User: I want to learn what makes a nanobody better against a host attachment protein from Beijerinckiaceae. These are the two starting chains, and the target sequence may be only one domain of the protein.
Target: MHTRVRNRDWMVVCDDRKAIILENEGDAEYPILAVREVMEHASLANRDLDSDKPGRVWESATTARSAIEPADHHDLDEQSFLSDVAERLDALLAASRLQHLIMVAPPRALGVLRKLYSPALRSAIRAEVDQDLVKAPVGELEGKFAVR
Starting nanobody: QVQLVESGGGLVQAGGSLRLSCAASGNTFSTVLVGWYRQTPGSQRELVATIFFDGDGYAGNTNYVDSVKGRFTISGDNAKNTVYLQMSSLKPEDTAVYYCNLENLAARNPDENDYWGQGTQVTVSS

Modelled complex:
């Protein structure tokens, strides 16, 4: 099913480190997605995440962190960032800056977000799209969510 | 075309202050994310701070890495197409080459998504 963005719908495109919050100033046939806010989790937003070096984790050990990096530490960082995103959206709803939105995120991030939605935010979400589009240009997003 | 020129780096004693500037030419700050990154030899570039500019070119929200919160402030000056990083309470750990990055959030061509400056050295002596 092809998700459409309607006039004045908001769109949140996020993953575990970055969230781009947009508003459609156009309509469903010709979306015009205006970026309103960008949130980043700076401790996870380093440009080193595309490294192809297997088996060596010296960089995580040489940061100003403890000597051992357990797996559930990533879950807590991700949950904290996505909680901040959900809180920001609640603030925008409470201020009547948005009324409806489409949530776009990878399946793992959606799973975390669903546990964090307030009733108001859950009611405002028109659709969820389980794709990683944080790096997509706005023109690509407009094409993906236009009618046809 | 967008060119980014960083300035304001130098040598400073621990506890001191520096103000970095990133001047953009060939474009206005409209629907862009501008950031400061830093890199030490043998490491990948680390995000330091970002500032968002909306479609009208006004500064929006900012983000900081935890290690610089309360010490560094990112800001912009629309009239000069310039983004600043005010660095205070500098520590030897802040020693790095600082790079300005501009991400064009409205780019139609992937080759025009990202622009980087040449970098400016910041050295904090103990």
């Amino acid at each position: 099913m092809h998700t459409r963005v309607r006039n004045r719908d908001w769109m949140v495109v996020c993953d575990d480190r970055k969230a781009i919050i947009l508003e459609n100033e156009g309509d469903a046939e010709y979306p015009i997605l205006a970026v309103r806010e960008v949130m980043e989790h700076a401790s996870l937003a380093n440009r080193d995440l595309d490294s192809d070096k297997p088996g060596r984790v010296w960089e995580s050990a040489t940061t100003a962190r403890s000597a051992i990096e357990p797996a559930d530490h990533h879950d807590l960082d991700e949950q904290s960032f996505l909680s901040d995103v959900a809180e920001r959206l609640d603030a925008l709803l409470a201020a009547s800056r948005l009324q409806h939105l489409i949530m776009v995120a990878p399946p793992r991030a959606l799973g975390v977000l669903r546990k964090l939605y307030s009733p108001a935010l859950r009611s405002a979400i028109r659709a969820e799209v389980d794709q990683d589009l944080v790096k997509a240009p706005v023109g690509e997003l407009e094409g993906k969510f236009a009618v046809r | 075309q967008v060119q980014l020129v960083e300035s304001g780096g130098g040598l400073v004693q621990a506890g001191g202050s520096l103000r970095l500037s990133c001047a953009a030419s060939g474009n206005t700050f409209s629907t862009v994310l501008v950031g400061w990154y830093r890199q030490t030899p043998g490491s990948q570039r680390e995000l330091v701070a970002t500032i968002f500019f909306d479609g009208d070119g006004y500064a929006g929200n900012t983000n900081y890495v935890d290690s610089v919160k309360g010490r560094f402030t990112i800001s912009g000056d629309n009239a000069k197409n310039t983004v600043y990083l005010q660095m205070s309470s500098l520590k030897p750990e802040d020693t790095a080459v600082y790079y300005c990055n501009l991400e064009n959030l409205a780019a139609r061509n992937p080759d025009e998504n990202d622009y980087w400056g040449q970098g400016t050295q910041v050295t904090v002596s103990s």
Which part of the target is in play?

Expert: The site centres on a target strand running from V35 to H41, with K18 on a strand beside it. Loop residues A42, W58 and P137 and helix residues L44, D50 and V138 complete the surface. It mixes greasy side chains, such as V35 and V38, with charged ones, such as K18, E37 and E40. Binder residues are numbered sequentially along the chain, not by an antibody scheme. Everything said here about structure or binding is calculated; none of it has been measured in a laboratory.

User: Start with CDR1 and CDR3 together. What does the variant T31M/E103I do to the starting nanobody?

Expert: It underperforms in silico, so the starting nanobody stays the baseline. The contacts can't explain why, because neither the baseline nor the variant settles into a dependable predicted arrangement on the target. In chemical terms, T31M replaces a small polar side chain with a longer greasy one, and E103I removes a negative charge. Since the swaps come together, neither can be blamed alone.

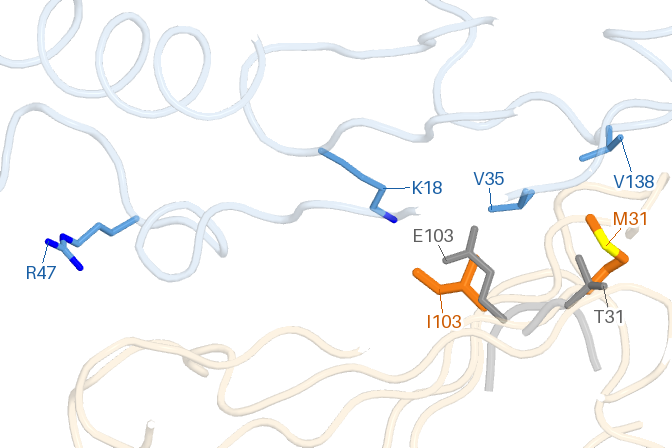
Close-up of T31M/E103I with target residues K18, V35, R47 and V138; the old side chains are gray, the new ones orange and the target's residues blue. In every panel, a dashed line is a polar contact in that particular model; the text goes by what most predictions agree on, which may be fewer bonds.

User: Next, N101Q in CDR3, on the same baseline. The amide stays, but the side chain is longer.

Expert: This swap is predicted to be harmless: the variant comes out about level with the baseline and isn't carried forward. Again there is no reliable placement before or after, so no contact can be compared. The retained amide may be why so little changes, though that is only an inference.

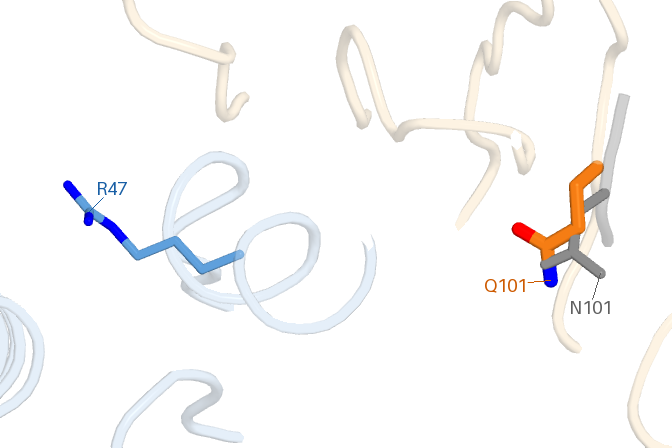
Close-up of N101Q, with target residue R47 drawn.

User: Now three swaps at once: T50S in CDR2, with E103D and N113Y in CDR3. How does T50S/E103D/N113Y compare?

Expert: The modelled interaction gets stronger, and this variant becomes the new baseline. The prediction now gives a readable interface. S50 hydrogen-bonds to the target's E40, D103 forms a salt bridge with the target's K18, and Y113 rests against the target's P137. An acid facing a lysine, and an aromatic ring against a proline, are both sensible pairings. The baseline had no dependable contacts to compare, however, and the gain belongs to the three swaps jointly.

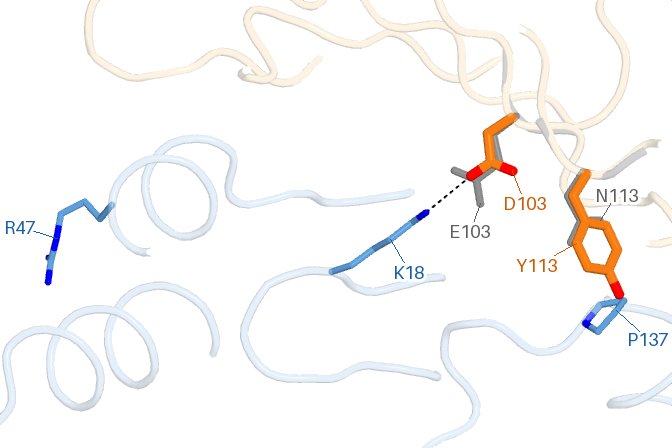
Close-up of T50S/E103D/N113Y, with target residues K18, R47 and P137 drawn.

User: That baseline has a phenylalanine at position 52, in CDR2. What happens with F52S?

Expert: F52S is predicted to be very harmful, and the baseline stands. In the baseline, F52 lies along the target strand, touching V35, R36, E37 and V38. With serine, the model no longer finds a trustworthy arrangement. Serine is small and polar, so it probably can't replace the broad greasy contact that the ring provides.

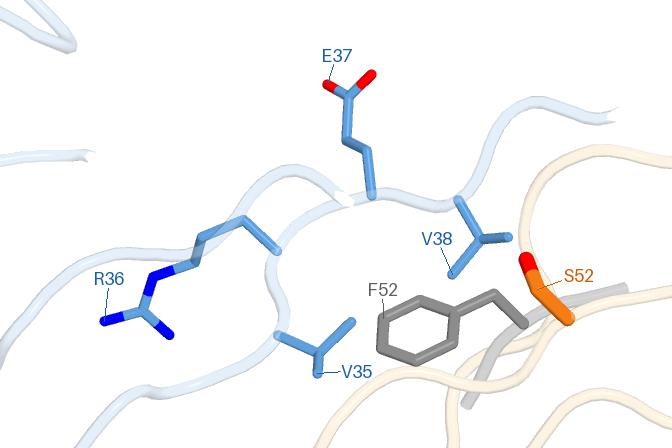
Close-up of F52S, with target residues V35, R36, E37 and V38 drawn.

User: R36 is positively charged and close by. Could F52E make use of it?

Expert: No such benefit appears: F52E is predicted to destabilize the complex severely, and F52 is kept. The contacts with V35, R36, E37 and V38 are lost as the predicted placement becomes unreliable. Glutamate brings a negative charge to a patch that holds two valines and the target's own acid, E37, which plausibly outweighs any attraction to R36.

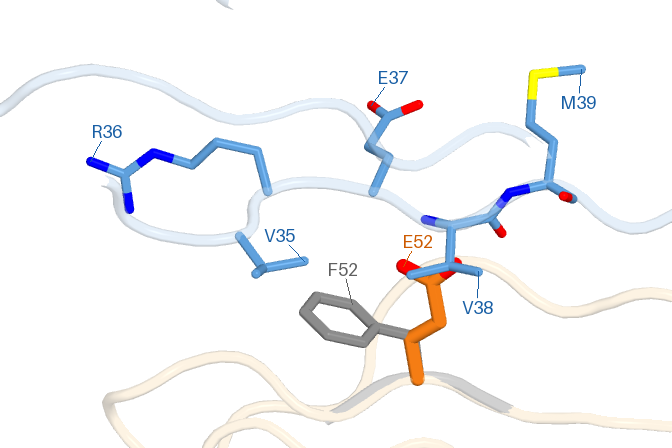
Close-up of F52E, with the variant laid onto the earlier design's pose and target residues V35, R36, E37, V38 and M39 drawn.

User: Then a pair on the same baseline, L33M in CDR1 and Y113E in CDR3?

Expert: L33M/Y113E underperforms in silico by a wide margin and is dropped. Before the swaps, L33 sits against the target's V38 and Y113 against P137; afterwards neither contact can be placed with any assurance. Glutamate gives up the tyrosine's aromatic surface, a likely cost beside proline. L33M keeps a greasy side chain but changes its shape. The pair doesn't show which swap does the damage.

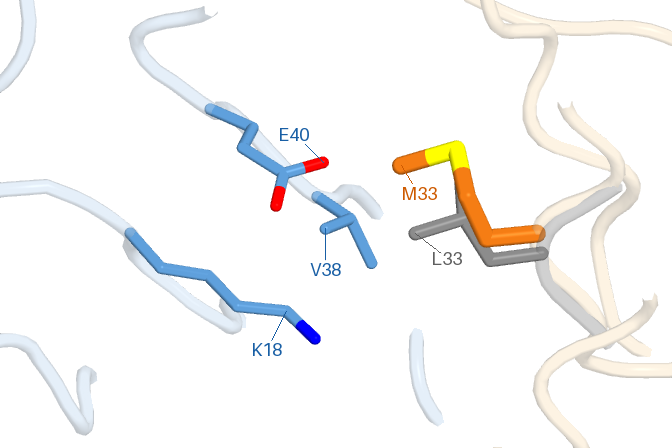
Close-up of L33M from this variant, with target residues K18, V38 and E40 drawn.

User: What about a broader change, L33G/D103K/L105V?

Expert: The modelled interaction gets much weaker, so the baseline remains. Three baseline contacts are at stake: L33 with V38, D103 with K18, and L105 with V35. None survives in a dependable form. The clearest chemical problem is D103K, which puts a lysine where an acid had paired with the target's lysine. L33G also removes a whole side chain and L105V trims one, so the loss is shared among three suspects.

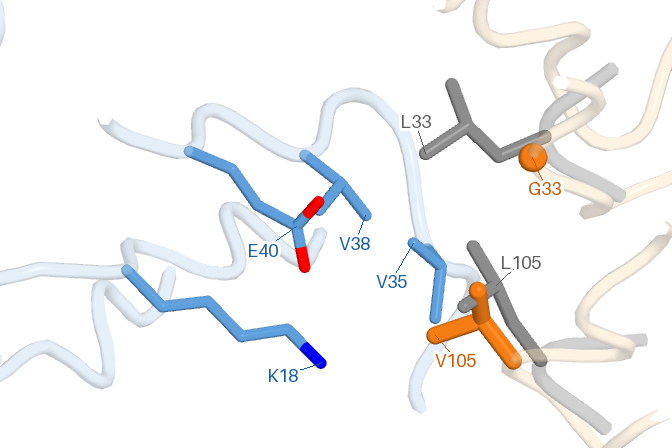
Close-up of L33G and L105V from this variant, with target residues K18, V35, V38 and E40 drawn.

User: Back to position 52, with a gentler swap. F52Y keeps the aromatic ring and adds a hydroxyl.

Expert: Even so, F52Y is predicted to be very harmful, and phenylalanine stays. The ring's contacts with V35, R36, E37 and V38 give way to an uncertain placement. Because tyrosine is also aromatic, a ring alone is evidently not enough in these predictions. The added hydroxyl, being polar and slightly bulky, may be poorly tolerated there.

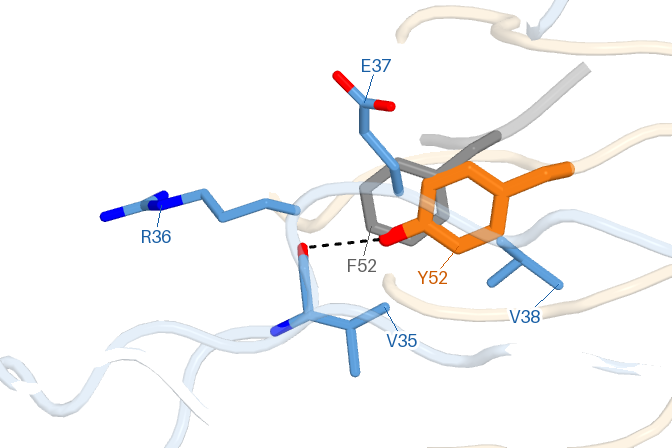
Close-up of F52Y, with target residues V35, R36, E37 and V38 drawn.

User: In CDR3, does L105F/R108Q do anything useful?

Expert: It is predicted to destabilize the complex strongly, and it isn't adopted. In the baseline, L105 touches the target's V35, while R108 forms a salt bridge with the target's E142. Neither contact is retained with confidence. Glutamine has no charge to offer E142, and phenylalanine is bulkier than leucine, so either swap could contribute. The pair leaves their shares unresolved.

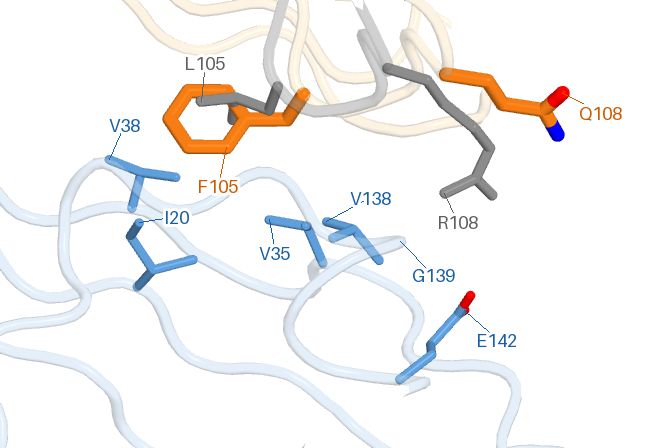
Close-up of L105F/R108Q, with target residues I20, V35, V38, V138, G139 and E142 drawn.

User: S50 arrived as one of three swaps. What if S50T alone restores the threonine?

Expert: S50T underperforms in silico, and badly, so serine is retained. The hydrogen bond between S50 and the target's E40 is no longer reliably predicted. Threonine also carries a hydroxyl, so the likelier difficulty is its extra methyl group. This variant isolates the position: on this baseline, serine is clearly preferred to threonine.

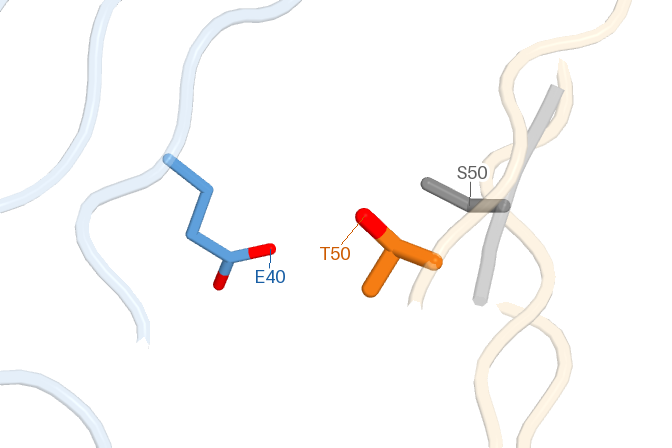
Close-up of S50T, with target residue E40 drawn.

User: What does N104D do, next door to D103?

Expert: The modelled interaction gets much stronger, and N104D joins the baseline. The contacts don't explain it. Residue 104 has no lasting contact with the target before or after the swap. Two contacts elsewhere even disappear: a hydrogen bond from the backbone of the binder's L47 to the target's N46, and the salt bridge between the binder's R108 and the target's E142. The swap adds a negative charge, but how that helps remains open.

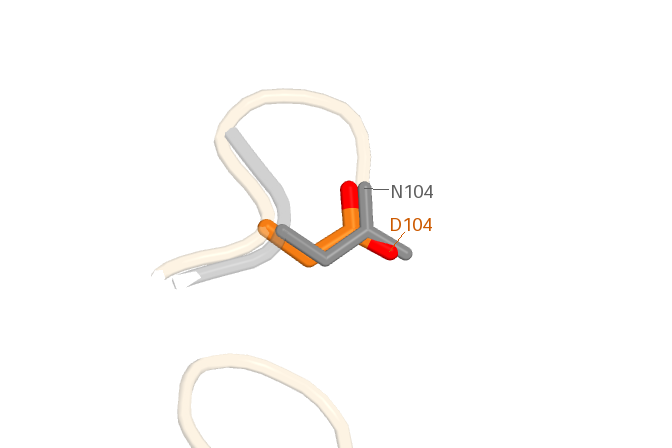
Close-up of N104D, where no target residue is close enough to be drawn.

User: With D104 in place, try a flexible greasy side chain at position 52: F52M.

Expert: F52M is predicted to be very harmful, so the baseline keeps F52. On this newer baseline, the phenylalanine still covers V35, R36, E37 and V38, and methionine leaves the model without a dependable arrangement. Methionine is greasy but not aromatic, which suggests that greasiness alone doesn't satisfy this spot.

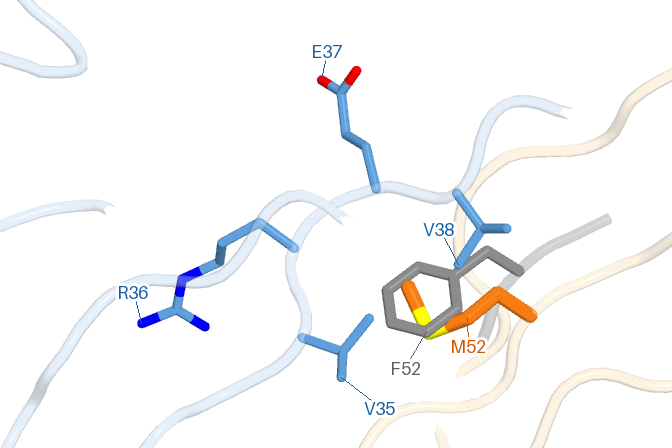
Close-up of F52M, with target residues V35, R36, E37 and V38 drawn.

User: And F52L, which is greasy but branched?

Expert: It is predicted to destabilize the complex, again by a large margin, and is set aside. The same four-residue contact is lost from the confident picture. Leucine lacks the flat ring of phenylalanine, a plausible reason that it can't stand in here.

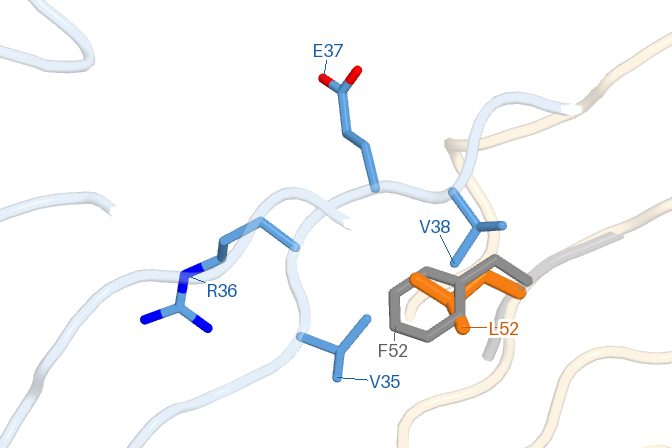
Close-up of F52L, with target residues V35, R36, E37 and V38 drawn.

User: Could a charge at position 50 compensate for that leucine? The variant is S50R/F52L, and E40 is nearby.

Expert: No rescue is seen: S50R/F52L underperforms in silico by a large margin, and the baseline is unchanged. The S50 hydrogen bond to E40 and the F52 contacts both go. Arginine has a charge that could attract E40, but it is far larger than serine. F52L is already harmful alone, so this variant can't reveal what S50R would do by itself.

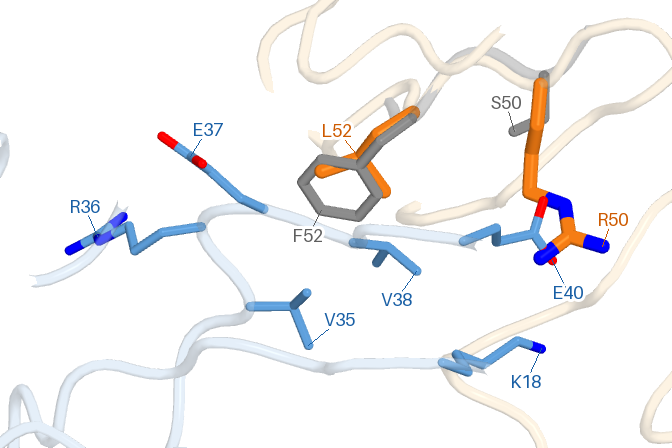
Close-up of S50R/F52L, with the variant laid onto the earlier design's pose and target residues K18, V35, R36, E37, V38 and E40 drawn.

User: T31M was first paired with E103I. What does it do alone on the current baseline?

Expert: T31M is predicted to be very harmful here, and T31 stays. The threonine touches the target's V35 in the baseline, and that contact is no longer dependable with methionine. The longer side chain may simply be too large for the space. This result concerns T31M by itself, but it doesn't divide the blame in the earlier pair, which was made on a different baseline.

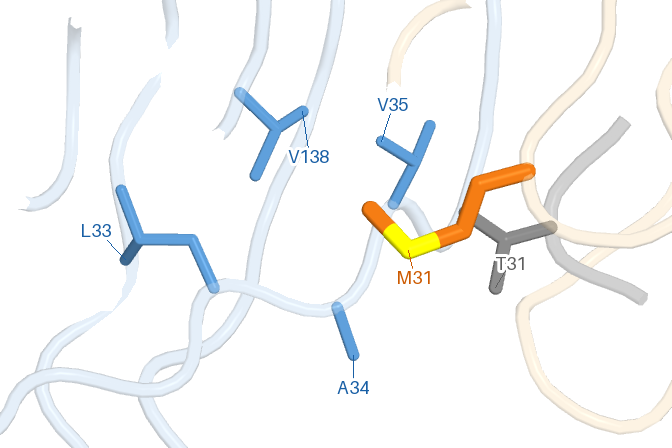
Close-up of T31M, with target residues L33, A34, V35 and V138 drawn.

User: What about one swap in each CDR: L33M/F52P/D103W?

Expert: The modelled interaction gets much weaker, so none of the three is kept. The baseline has L33 against V38 and E40, F52 along V35 to V38, and D103 paired with K18. All of these become unreliable. Proline lacks the aromatic ring, and tryptophan lacks the negative charge that suits K18. Those are likely costs, but the swaps can't be separated.

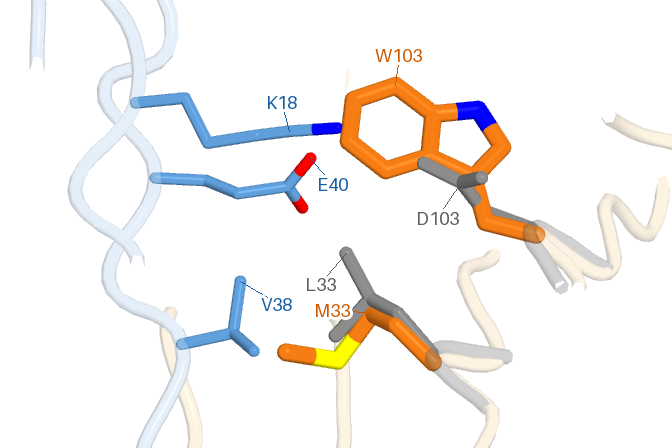
Close-up of L33M/D103W from this variant, with the variant laid onto the earlier design's pose and target residues K18, V38 and E40 drawn.

User: And D103E/R108I, which keeps the acid at 103 but removes a positive charge at 108?

Expert: The pair outperforms the baseline in silico and replaces it. E103 keeps the salt bridge with the target's K18, as expected when one acid replaces another. Residue 108 has no lasting target contact before or after. The binder's predicted position also shifts, so the gain can't be assigned to either swap.

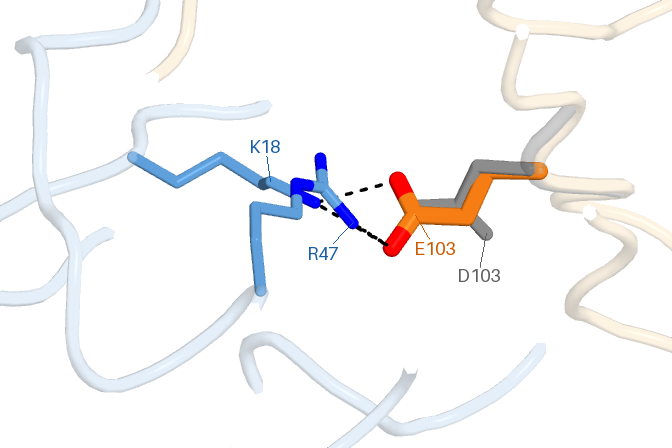
Close-up of D103E from this variant, with the old binder laid onto the new pose and target residues K18 and R47 drawn.

User: Which design is the overall best, and how does it compare with the start?

Expert: The D103E/R108I variant is the overall best, and its modelled interaction is far stronger than that of the starting nanobody. Position 103 has returned to its original glutamate, so the net changes are T50S, N104D, R108I and N113Y.
Final nanobody: QVQLVESGGGLVQAGGSLRLSCAASGNTFSTVLVGWYRQTPGSQRELVASIFFDGDGYAGNTNYVDSVKGRFTISGDNAKNTVYLQMSSLKPEDTAVYYCNLEDLAAINPDEYDYWGQGTQVTVSS

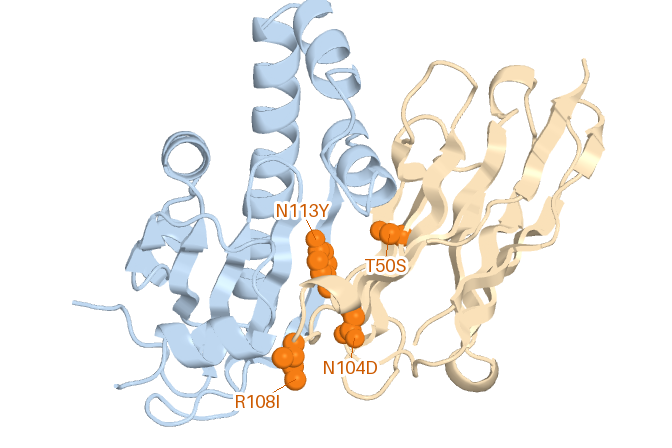
The whole final complex, with the target in pale blue, the binder in pale orange and the side chains that differ from the start shown as orange spheres.

User: What, then, does this target want from a binder?

Expert: The predictions favor a nanobody that lays a greasy, closely fitted surface along the V35–E40 strand and places an acid opposite K18.

Position 52 gives the firmest lesson. Phenylalanine covers V35 to V38, and serine, glutamate, tyrosine, methionine and leucine are each predicted to be very harmful alone. The spot seems to want an aromatic ring without an added polar group. Small side chains suit two neighbouring positions: serine at 50, which hydrogen-bonds to E40, and threonine at 31, which touches V35. S50T and T31M each fail alone on the later baselines.

Other lessons are less certain. An acid at 103 can pair with K18, and both aspartate and glutamate appear in improved designs; isoleucine, lysine and tryptophan appear only in losing combinations. Leucines at 33 and 105 provide greasy contact with V38 and V35, but their replacements were never tested alone. Tyrosine at 113 and isoleucine at 108 also arrived in groups, so their own value is unknown. Aspartate at 104 is strongly favored by itself, for reasons the contacts don't show.

The framework matters too. In the final model, the side chains of N61 and N63 hydrogen-bond to the target strand's backbone, and L47 touches E40 and A42. No swap tested these residues, so keeping them is a cautious choice. One possible weakness remains: the binder's D114 lies near the target's D50, and like charges repel. It makes sense to avoid adding more negative charge there, though that too is untested.